# Fitting a Minibinder to a Helical Surface of Q89AI5

A protein surface made of hydrocarbon side chains and glycines offers a binder few polar handles. Such a site must be matched largely by shape, without stranding any nearby charge away from water. The protein with UniProt accession Q89AI5 posed this problem for a minibinder of 87 residues.

Target sequence: MLKTILAFDTSMSVCSISLLHKNRKYNIQKECRNNHTLYLLPMIHEILKKNHVSLNEINIIATSKGPGSFSGVRIALAVAQGISLGLNLPHVISLSTILIMAEQVWNNHKISKVLAIITVNKTSVYWIQYSRNFHGLWIKKSKAIILNLSKALEKILSLKKQWALVGNGWDKFPKNILKKIFITNITFPNSKYIISLISANSIYQKKEVLHKIIPIYLNER

Starting binder sequence: SDELQRLADRVEELKQKIEQLLNRHMEGEISPEIRDEIRQLVQLIRDLLQELQRLGSPDLTLLLSEVSILKVWIIALEWALESDLRS

In silico complex, binder last:
């Protein structure tokens, strides 16, 4: 039986919706900035209407759980919970924002070492490193930490291997660090790579209980 | 403060009602009367949003954000229920 997957992300400034239906993939994205509540449901309606898919045909809902903006991550989870409950889908696939961007790096460049730097505030960034194995599984190669900009720069300069950079935080650093990292221009997740992750390894198809999903926030306040 | 705490308690109560609804769904206890529960939640959300907006205090910003997210949750649920019934 073919799966119909609705995937979406609102964790950062760009909202994206992806639909897999009858082995065809569809994607839309819009700049939402801080207006995620105004865009997500209309965008889901748009992608379904344009492709002649009814909401009740969906059998898998997948979304990002962060890290990302406090309200943006929670909006995606809230929509996933609401739709899943109404369709009697008791579980949702939730994936890290970092893995979504990392899979885009793999898809576009076949690079398996990813450094994510995401802006937390004017003076600090979120930092994490992943490496992809031959089975398509992303393995943490650092702890997730929040660093001030000067410490993050020191850490970038001390890297011994070349890493592909993702996230929106790299523009806070001098361009001359390019020798140590590969700039990908992947600054926000795109939900079509949620579908790619699900296809790459069965570990990413793990369904989670809707109210037990723990969001990953950039700043707990 | 007493008003801020009272509003925070109402938001927390609303969250608990939503969590109870989710738990009943996960346990397979799907009520044919779920639409009445949804209407009650919608009304609670509307009342809270109206009061939070009327007060307009910066101290209420987090509560307003919480209730706005719950509103999106309930609209998504209503849409999905309506879609399922049309089949």
């Amino acid at each position: 039986m073919l799966k119909t997957i609705l995937a979406f992300d609102t964790s950062m400034s760009v909202c994206s919706i992806s639909l897999l239906h009858k082995n065809r993939k569809y994607n839309i994205q819009k700049e939402c900035r801080n207006n995620h509540t105004l865009y997500l449901l209309p965008m889901i309606h748009e992608i379904l209407k344009k492709n002649h898919v009814s909401l009740n045909e969906i059998n898998i809902i997948a979304t990002s759980k962060g890290p990302g903006s406090f309200s943006g991550v929670r909006i995606a989870l809230a929509v996933a919970q609401g739709i899943s409950l109404g369709l009697n889908l008791p579980h949702v696939i939730s994936l890290s924002t970092i893995l979504i961007m990392a899979e885009q790096v793999w898809n576009n460049h076949k690079i398996s070492k990813v450094l994510a730097i995401i802006t937390v505030n004017k003076t600090s960034v979120y930092w994490i490193q992943y490496s992809r194995n031959f089975h398509g599984l992303w393995i943490k190669k650092s702890k997730a930490i929040i660093l001030n900009l000067s410490k993050a720069l020191e850490k970038i300069l001390s890297l011994k291997k070349q890493w592909a950079l993702v996230g929106n935080g790299w523009d806070k650093f001098p361009k001359n660090i390019l020798k140590k990292i590969f700039i990908t221009n992947i600054t926000f997740p795109n939900s079509k790579y949620i579908i790619s992750l699900i296809s790459a390894n069965s570990i990413y198809q793990k369904k989670e209980v809707l109210h037990k999903i723990i969001p990953i926030y950039l700043n707990e306040r | 403060s007493d008003e801020l705490q009272r509003l925070a308690d109402r938001v927390e109560e609303l969250k608990q009602k939503i969590e109870q609804l989710l738990n009943r769904h996960m346990e397979g206890e799907i009520s044919p009367e779920i639409r009445d529960e949804i209407r009650q939640l919608v009304q609670l959300i509307r009342d809270l949003l109206q009061e939070l907006q009327r007060l307009g205090s910066p101290d209420l910003t987090l509560l307003l954000s919480e209730v706005s997210i719950l509103k999106v949750w309930i609209i998504a649920l209503e849409w999905a229920l309506e879609s399922d019934l049309r089949s």

All structures and effects on binding described here were computed predictions, not measurements.

In the starting model, the binder's third helix lay across target helices bearing Leu41, Val79, Gly82 and Gly86, while binder Glu66 formed a salt bridge with target Arg74. The binder's first helix met the target around Leu85 and His211. Each variant was made from the best design so far and compared with it.

## The central face of the third helix

The first variant changed isoleucine 69 to aspartate and tryptophan 73 to isoleucine. Binder Ile69 had rested against target Arg74 and Ile75, and the tryptophan had covered target Ala78, Gln81, Gly82 and Leu85. In the modelled complex, the variant bound about as favorably as the starting design, which was retained. The binder shifted, its Asp69 formed a salt bridge with target Arg74, and its Ile73 reached only target Ala78 and Gln81. The new charge pair may have offset lost packing, although neither mutation was tested alone.

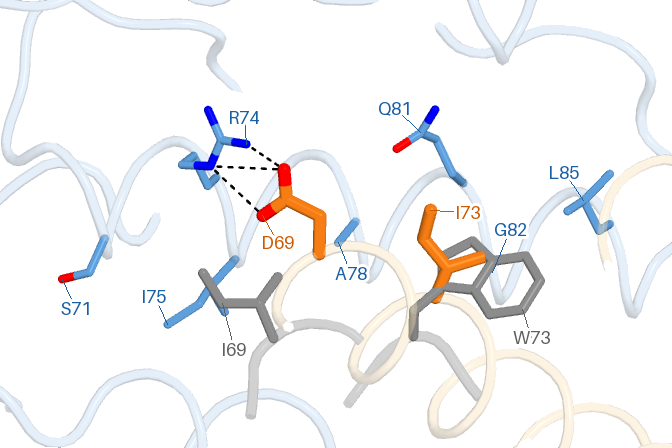
Isoleucine 69 to aspartate and tryptophan 73 to isoleucine, with old side chains in gray, new ones in orange, and target residues including Arg74, Ala78 and Gln81 in blue. Here and below, any dashes link polar atoms that lie close in one sampled model; the description keeps to bonds found in a majority of the models.

Tryptophan 73 to valine was next paired with leucine 81 to histidine. The tryptophan had spanned the target surface from Ala78 to Leu85, and binder Leu81 had touched target Gly86. This variant was expected to bind far more weakly than the starting design. Binder Val73 touched target Ala78 and Ile213, while binder His81 stayed against target Gly86, their backbones now hydrogen bonded. Valine may have been too short to replace the indole ring, or histidine too polar for its surroundings.

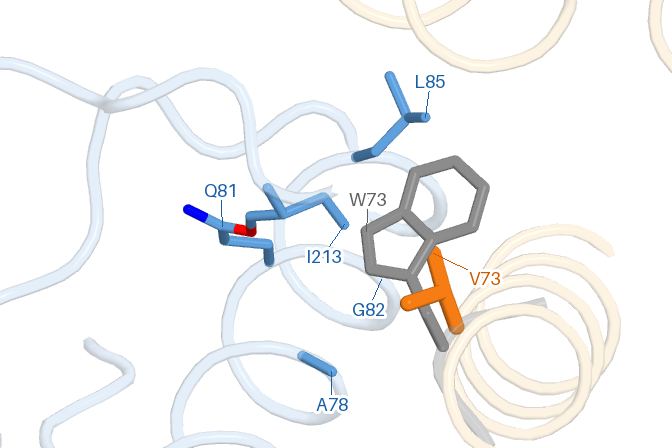
Tryptophan 73 to valine, beside target Ala78, Gln81, Gly82, Leu85 and Ile213.

Another variant combined methionine 26 to glutamine with alanine 80 to phenylalanine. Binder Met26, on the first helix, had contacted target Pro90 and Val209, and binder Ala80 had nestled among target Ile83, Gly86 and Leu87. Together, the mutations greatly worsened predicted binding. The binder could not be placed reliably, so no new contacts could be read. A phenyl ring plausibly overfilled the space around the alanine's methyl group, but the glutamine may also have contributed.

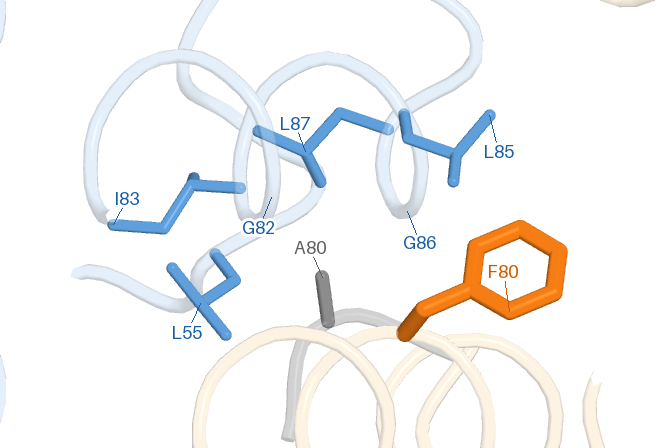
Alanine 80 to phenylalanine, among target residues including Ile83, Gly86 and Leu87.

Alanine 76 to valine was tested alone. The alanine had sat against target Leu41, Val79 and Gly82. With valine, computed binding came out far weaker than for the starting design, which remained the best so far. Again, no dependable arrangement of the complex emerged. Glycine lets a neighboring helix approach closely, and valine's two extra methyl groups probably obstructed that approach.

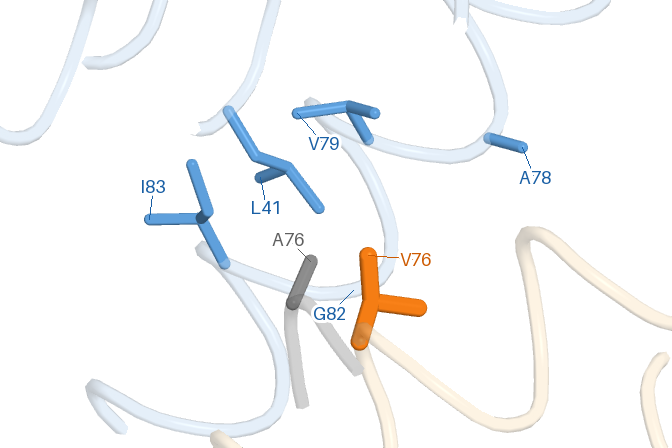
Alanine 76 to valine, facing target Leu41, Val79 and Gly82.

The next variant changed tryptophan 73 to leucine and aspartate 84 to glutamine. The tryptophan had lain over target Ala78, Gln81, Gly82 and Leu85, whereas the aspartate had only grazed target Asn56 and Gly86. The pair was predicted to make a tighter binder, and both mutations were carried forward. Binder Leu73 kept the tryptophan's partners except target Leu85. Binder Gln84 leaned on target Leu87 and hydrogen bonded to its backbone. Leucine may have fitted more easily between the helices, and glutamine's amide could donate a hydrogen bond that a carboxylate could not, but the gain could not be assigned to either alone.

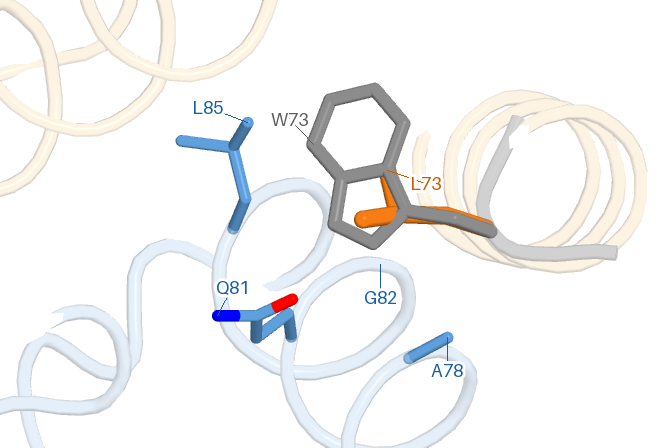
Tryptophan 73 to leucine, against target Ala78, Gln81, Gly82 and Leu85.

## The edge near target Arg74 and Thr37

Isoleucine 69 to glutamate replaced a side chain that, in the updated design, had rested on target Arg74. By prediction, it made little difference to binding, and it was not kept. Binder Glu69 touched target Arg74 and Ile75 and formed a salt bridge with the arginine, but binder Glu66 lost its own bridge to that residue. One charge pair had apparently been traded for another.

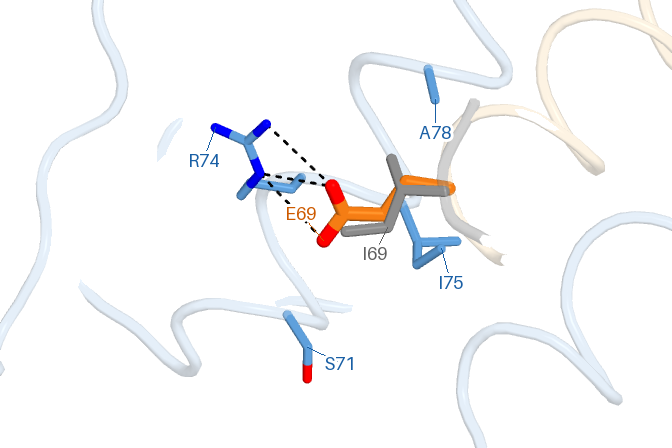
Isoleucine 69 to glutamate, near target Ser71, Arg74, Ile75 and Ala78.

Serine 68 to methionine altered a position with no consistent target contact. In the modelled complex, this variant bound more favorably than the best design so far and replaced it. Binder Met68 brushed target Thr37, and elsewhere binder Leu22 gained contact with target Gln81. The long, flexible side chain may have extended the nonpolar interface toward threonine's methyl group, though so light a contact was only a partial explanation.

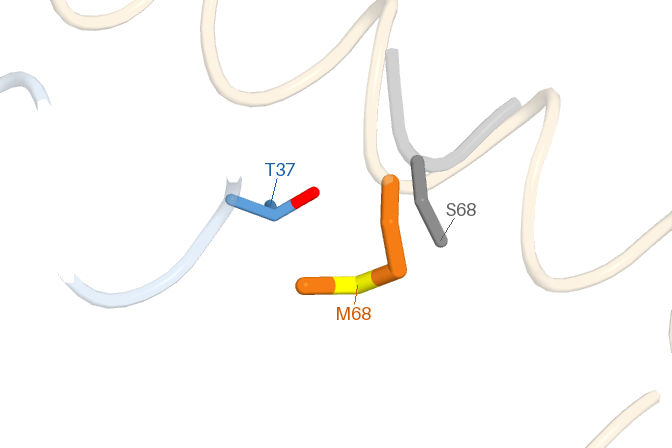
Serine 68 to methionine, beside target Thr37.

## The first helix at target Leu85

Histidine 25 to valine exchanged a polar ring, which had lain against target Leu85, for a small branched hydrocarbon. The variant was expected to bind about as tightly as the best design so far, so histidine stayed. Binder Val25 still touched the leucine, suggesting that this contact needed no ring.

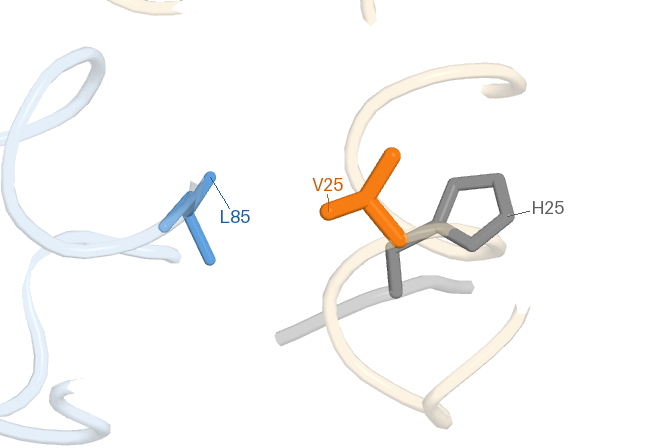
Histidine 25 to valine, next to target Leu85.

Histidine 25 to glutamate put a negative charge at the same contact with target Leu85. Predicted binding was essentially unchanged, and the mutation was set aside. Binder Glu25 also rested on the leucine, perhaps using its methylene groups while the carboxylate remained in water.

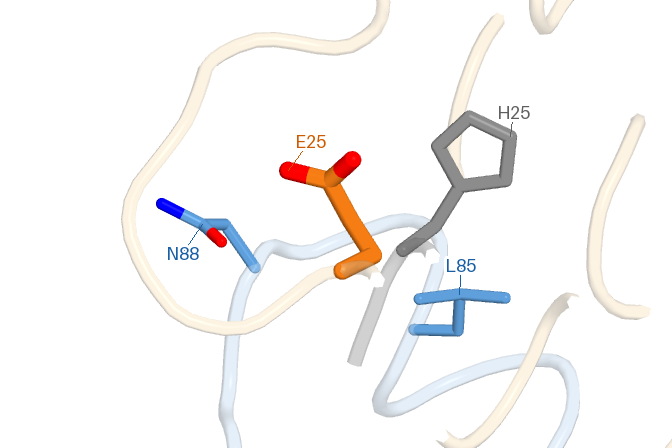
Histidine 25 to glutamate, with target Leu85 and Asn88.

Histidine 25 to phenylalanine offered target Leu85 a nonpolar ring in place of the imidazole. Computed binding came out about equal to that of the best design so far, which was retained. Binder Phe25 preserved the contact, so greater hydrophobicity alone seemed to bring no advantage.

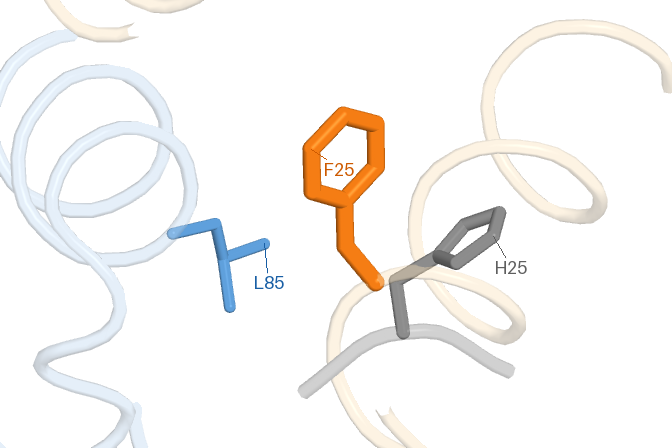
Histidine 25 to phenylalanine, alongside target Leu85.

Histidine 25 to isoleucine replaced the ring on target Leu85 with a branched chain one carbon larger than valine. The prediction was for a slightly tighter binder, and the mutation was carried forward. Binder Ile25 itself only skimmed the leucine. Elsewhere, binder Val72 exchanged target Ile75 for Thr37 and Val79, and binder Ser83 settled against target Leu55. The local contact did not explain the small gain, which may have reflected a subtle repositioning of the binder.

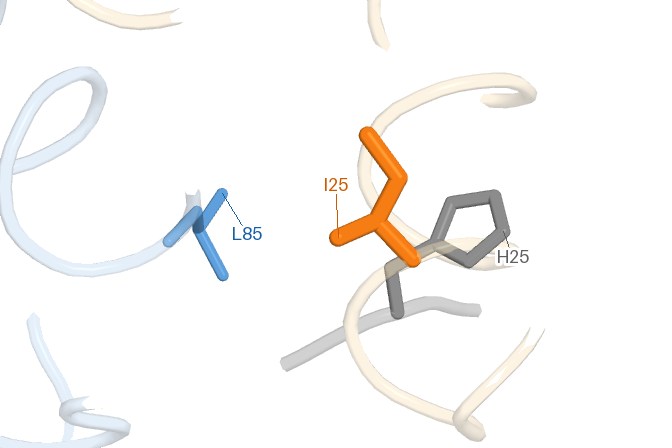
Histidine 25 to isoleucine, near target Leu85.

## Contacts flanking the central face

Methionine 26 to phenylalanine was combined with valine 72 to tyrosine. In the best design so far, the methionine had touched target Leu85, and the valine target Thr37, Leu41 and Val79. The pair was predicted to impair binding severely and was dropped. Binder Phe26 moved to target His211, while binder Tyr72 kept the valine's partners and hydrogen bonded to the backbone of target Thr37. However, binder Glu66 lost its salt bridge to target Arg74, and binder Ile75 parted from target Leu41. One or both rings may have disturbed the wider fit.

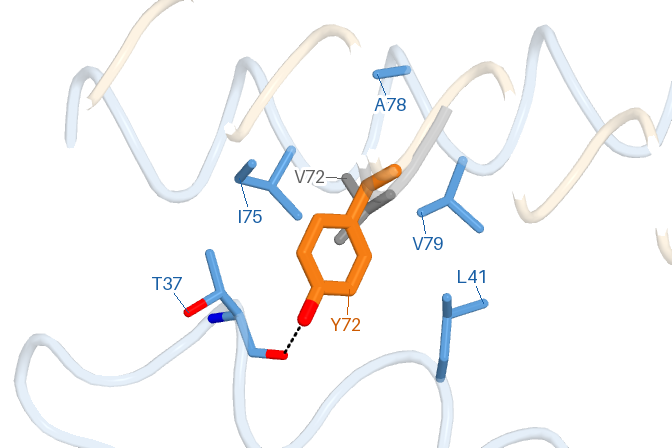
Valine 72 to tyrosine, among target residues including Thr37, Leu41 and Val79.

Glutamine 84 to threonine shortened the side chain that had contacted target Leu87 and hydrogen bonded to its backbone. In the modelled complex, the variant bound about as favorably as the best design so far, and glutamine stayed. Binder Thr84 made only glancing contact with target Asn56, Gly86 and Leu87. The hydrogen bond was perhaps dispensable, or its loss was offset by distant changes, including a new salt bridge between binder Glu12 and target Arg221.

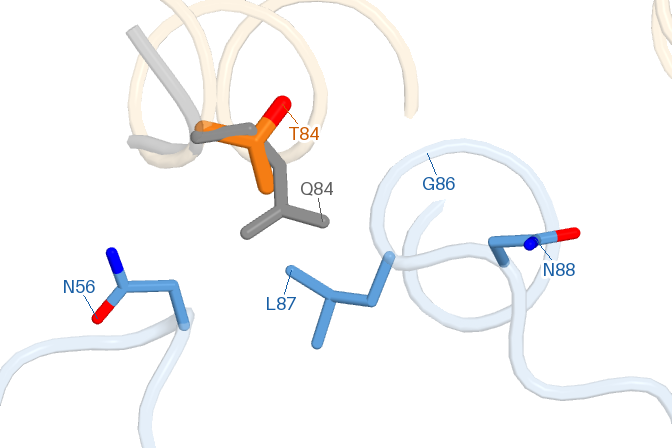
Glutamine 84 to threonine, near target Asn56, Gly86, Leu87 and Asn88.

Methionine 26 to asparagine placed a short amide where the methionine had met target Leu85. This variant was expected to bind about as tightly as the best design so far and was not adopted. Binder Asn26 touched target Leu85 and His211, suggesting that this position did not require a long hydrophobic side chain.

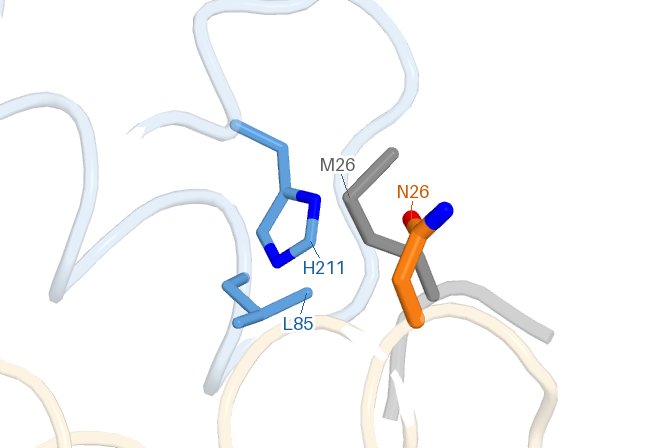
Methionine 26 to asparagine, with target Leu85 and His211.

## The interface as a whole

The best design overall carried tryptophan 73 to leucine, aspartate 84 to glutamine, serine 68 to methionine and histidine 25 to isoleucine. Its interface was modelled with confidence, and its predicted binding was far better than that of the starting design.

Final binder sequence: SDELQRLADRVEELKQKIEQLLNRIMEGEISPEIRDEIRQLVQLIRDLLQELQRLGSPDLTLLLSEVMILKVLIIALEWALESQLRS

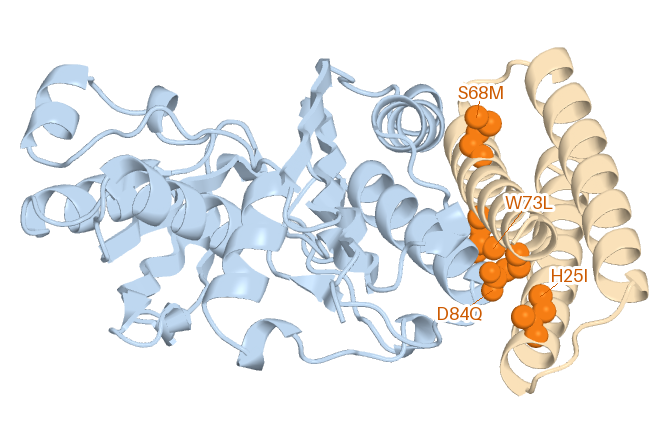
The final complex, with the target in pale blue, the binder in pale orange, and side chains that differ from the start as orange spheres.

The predictions favored a binder whose third helix carried the interface, with small residues at its closest approach. Binder Ala76 and Ala80 faced target Gly82 and Gly86, surrounded by the binder's hydrophobic Val72, Ile75, Leu77, Trp79 and Leu81. Methionine was preferred to serine at binder position 68, and leucine at 73 was favored together with glutamine at 84. Binder Glu66 paired with target Arg74, and a second acid at binder position 69 added no evident benefit. Binder positions 25 and 26 accepted both polar and nonpolar side chains, with a slight preference for isoleucine at 25.

The clearest change to avoid was enlarging binder Ala76, even to valine. The predictions also argued against aromatic rings at binder positions 72 and 80 and valine at 73, though less firmly, since each came with a second mutation. On this surface, they appeared to favor a close fit between helices over added hydrogen bonds or salt bridges.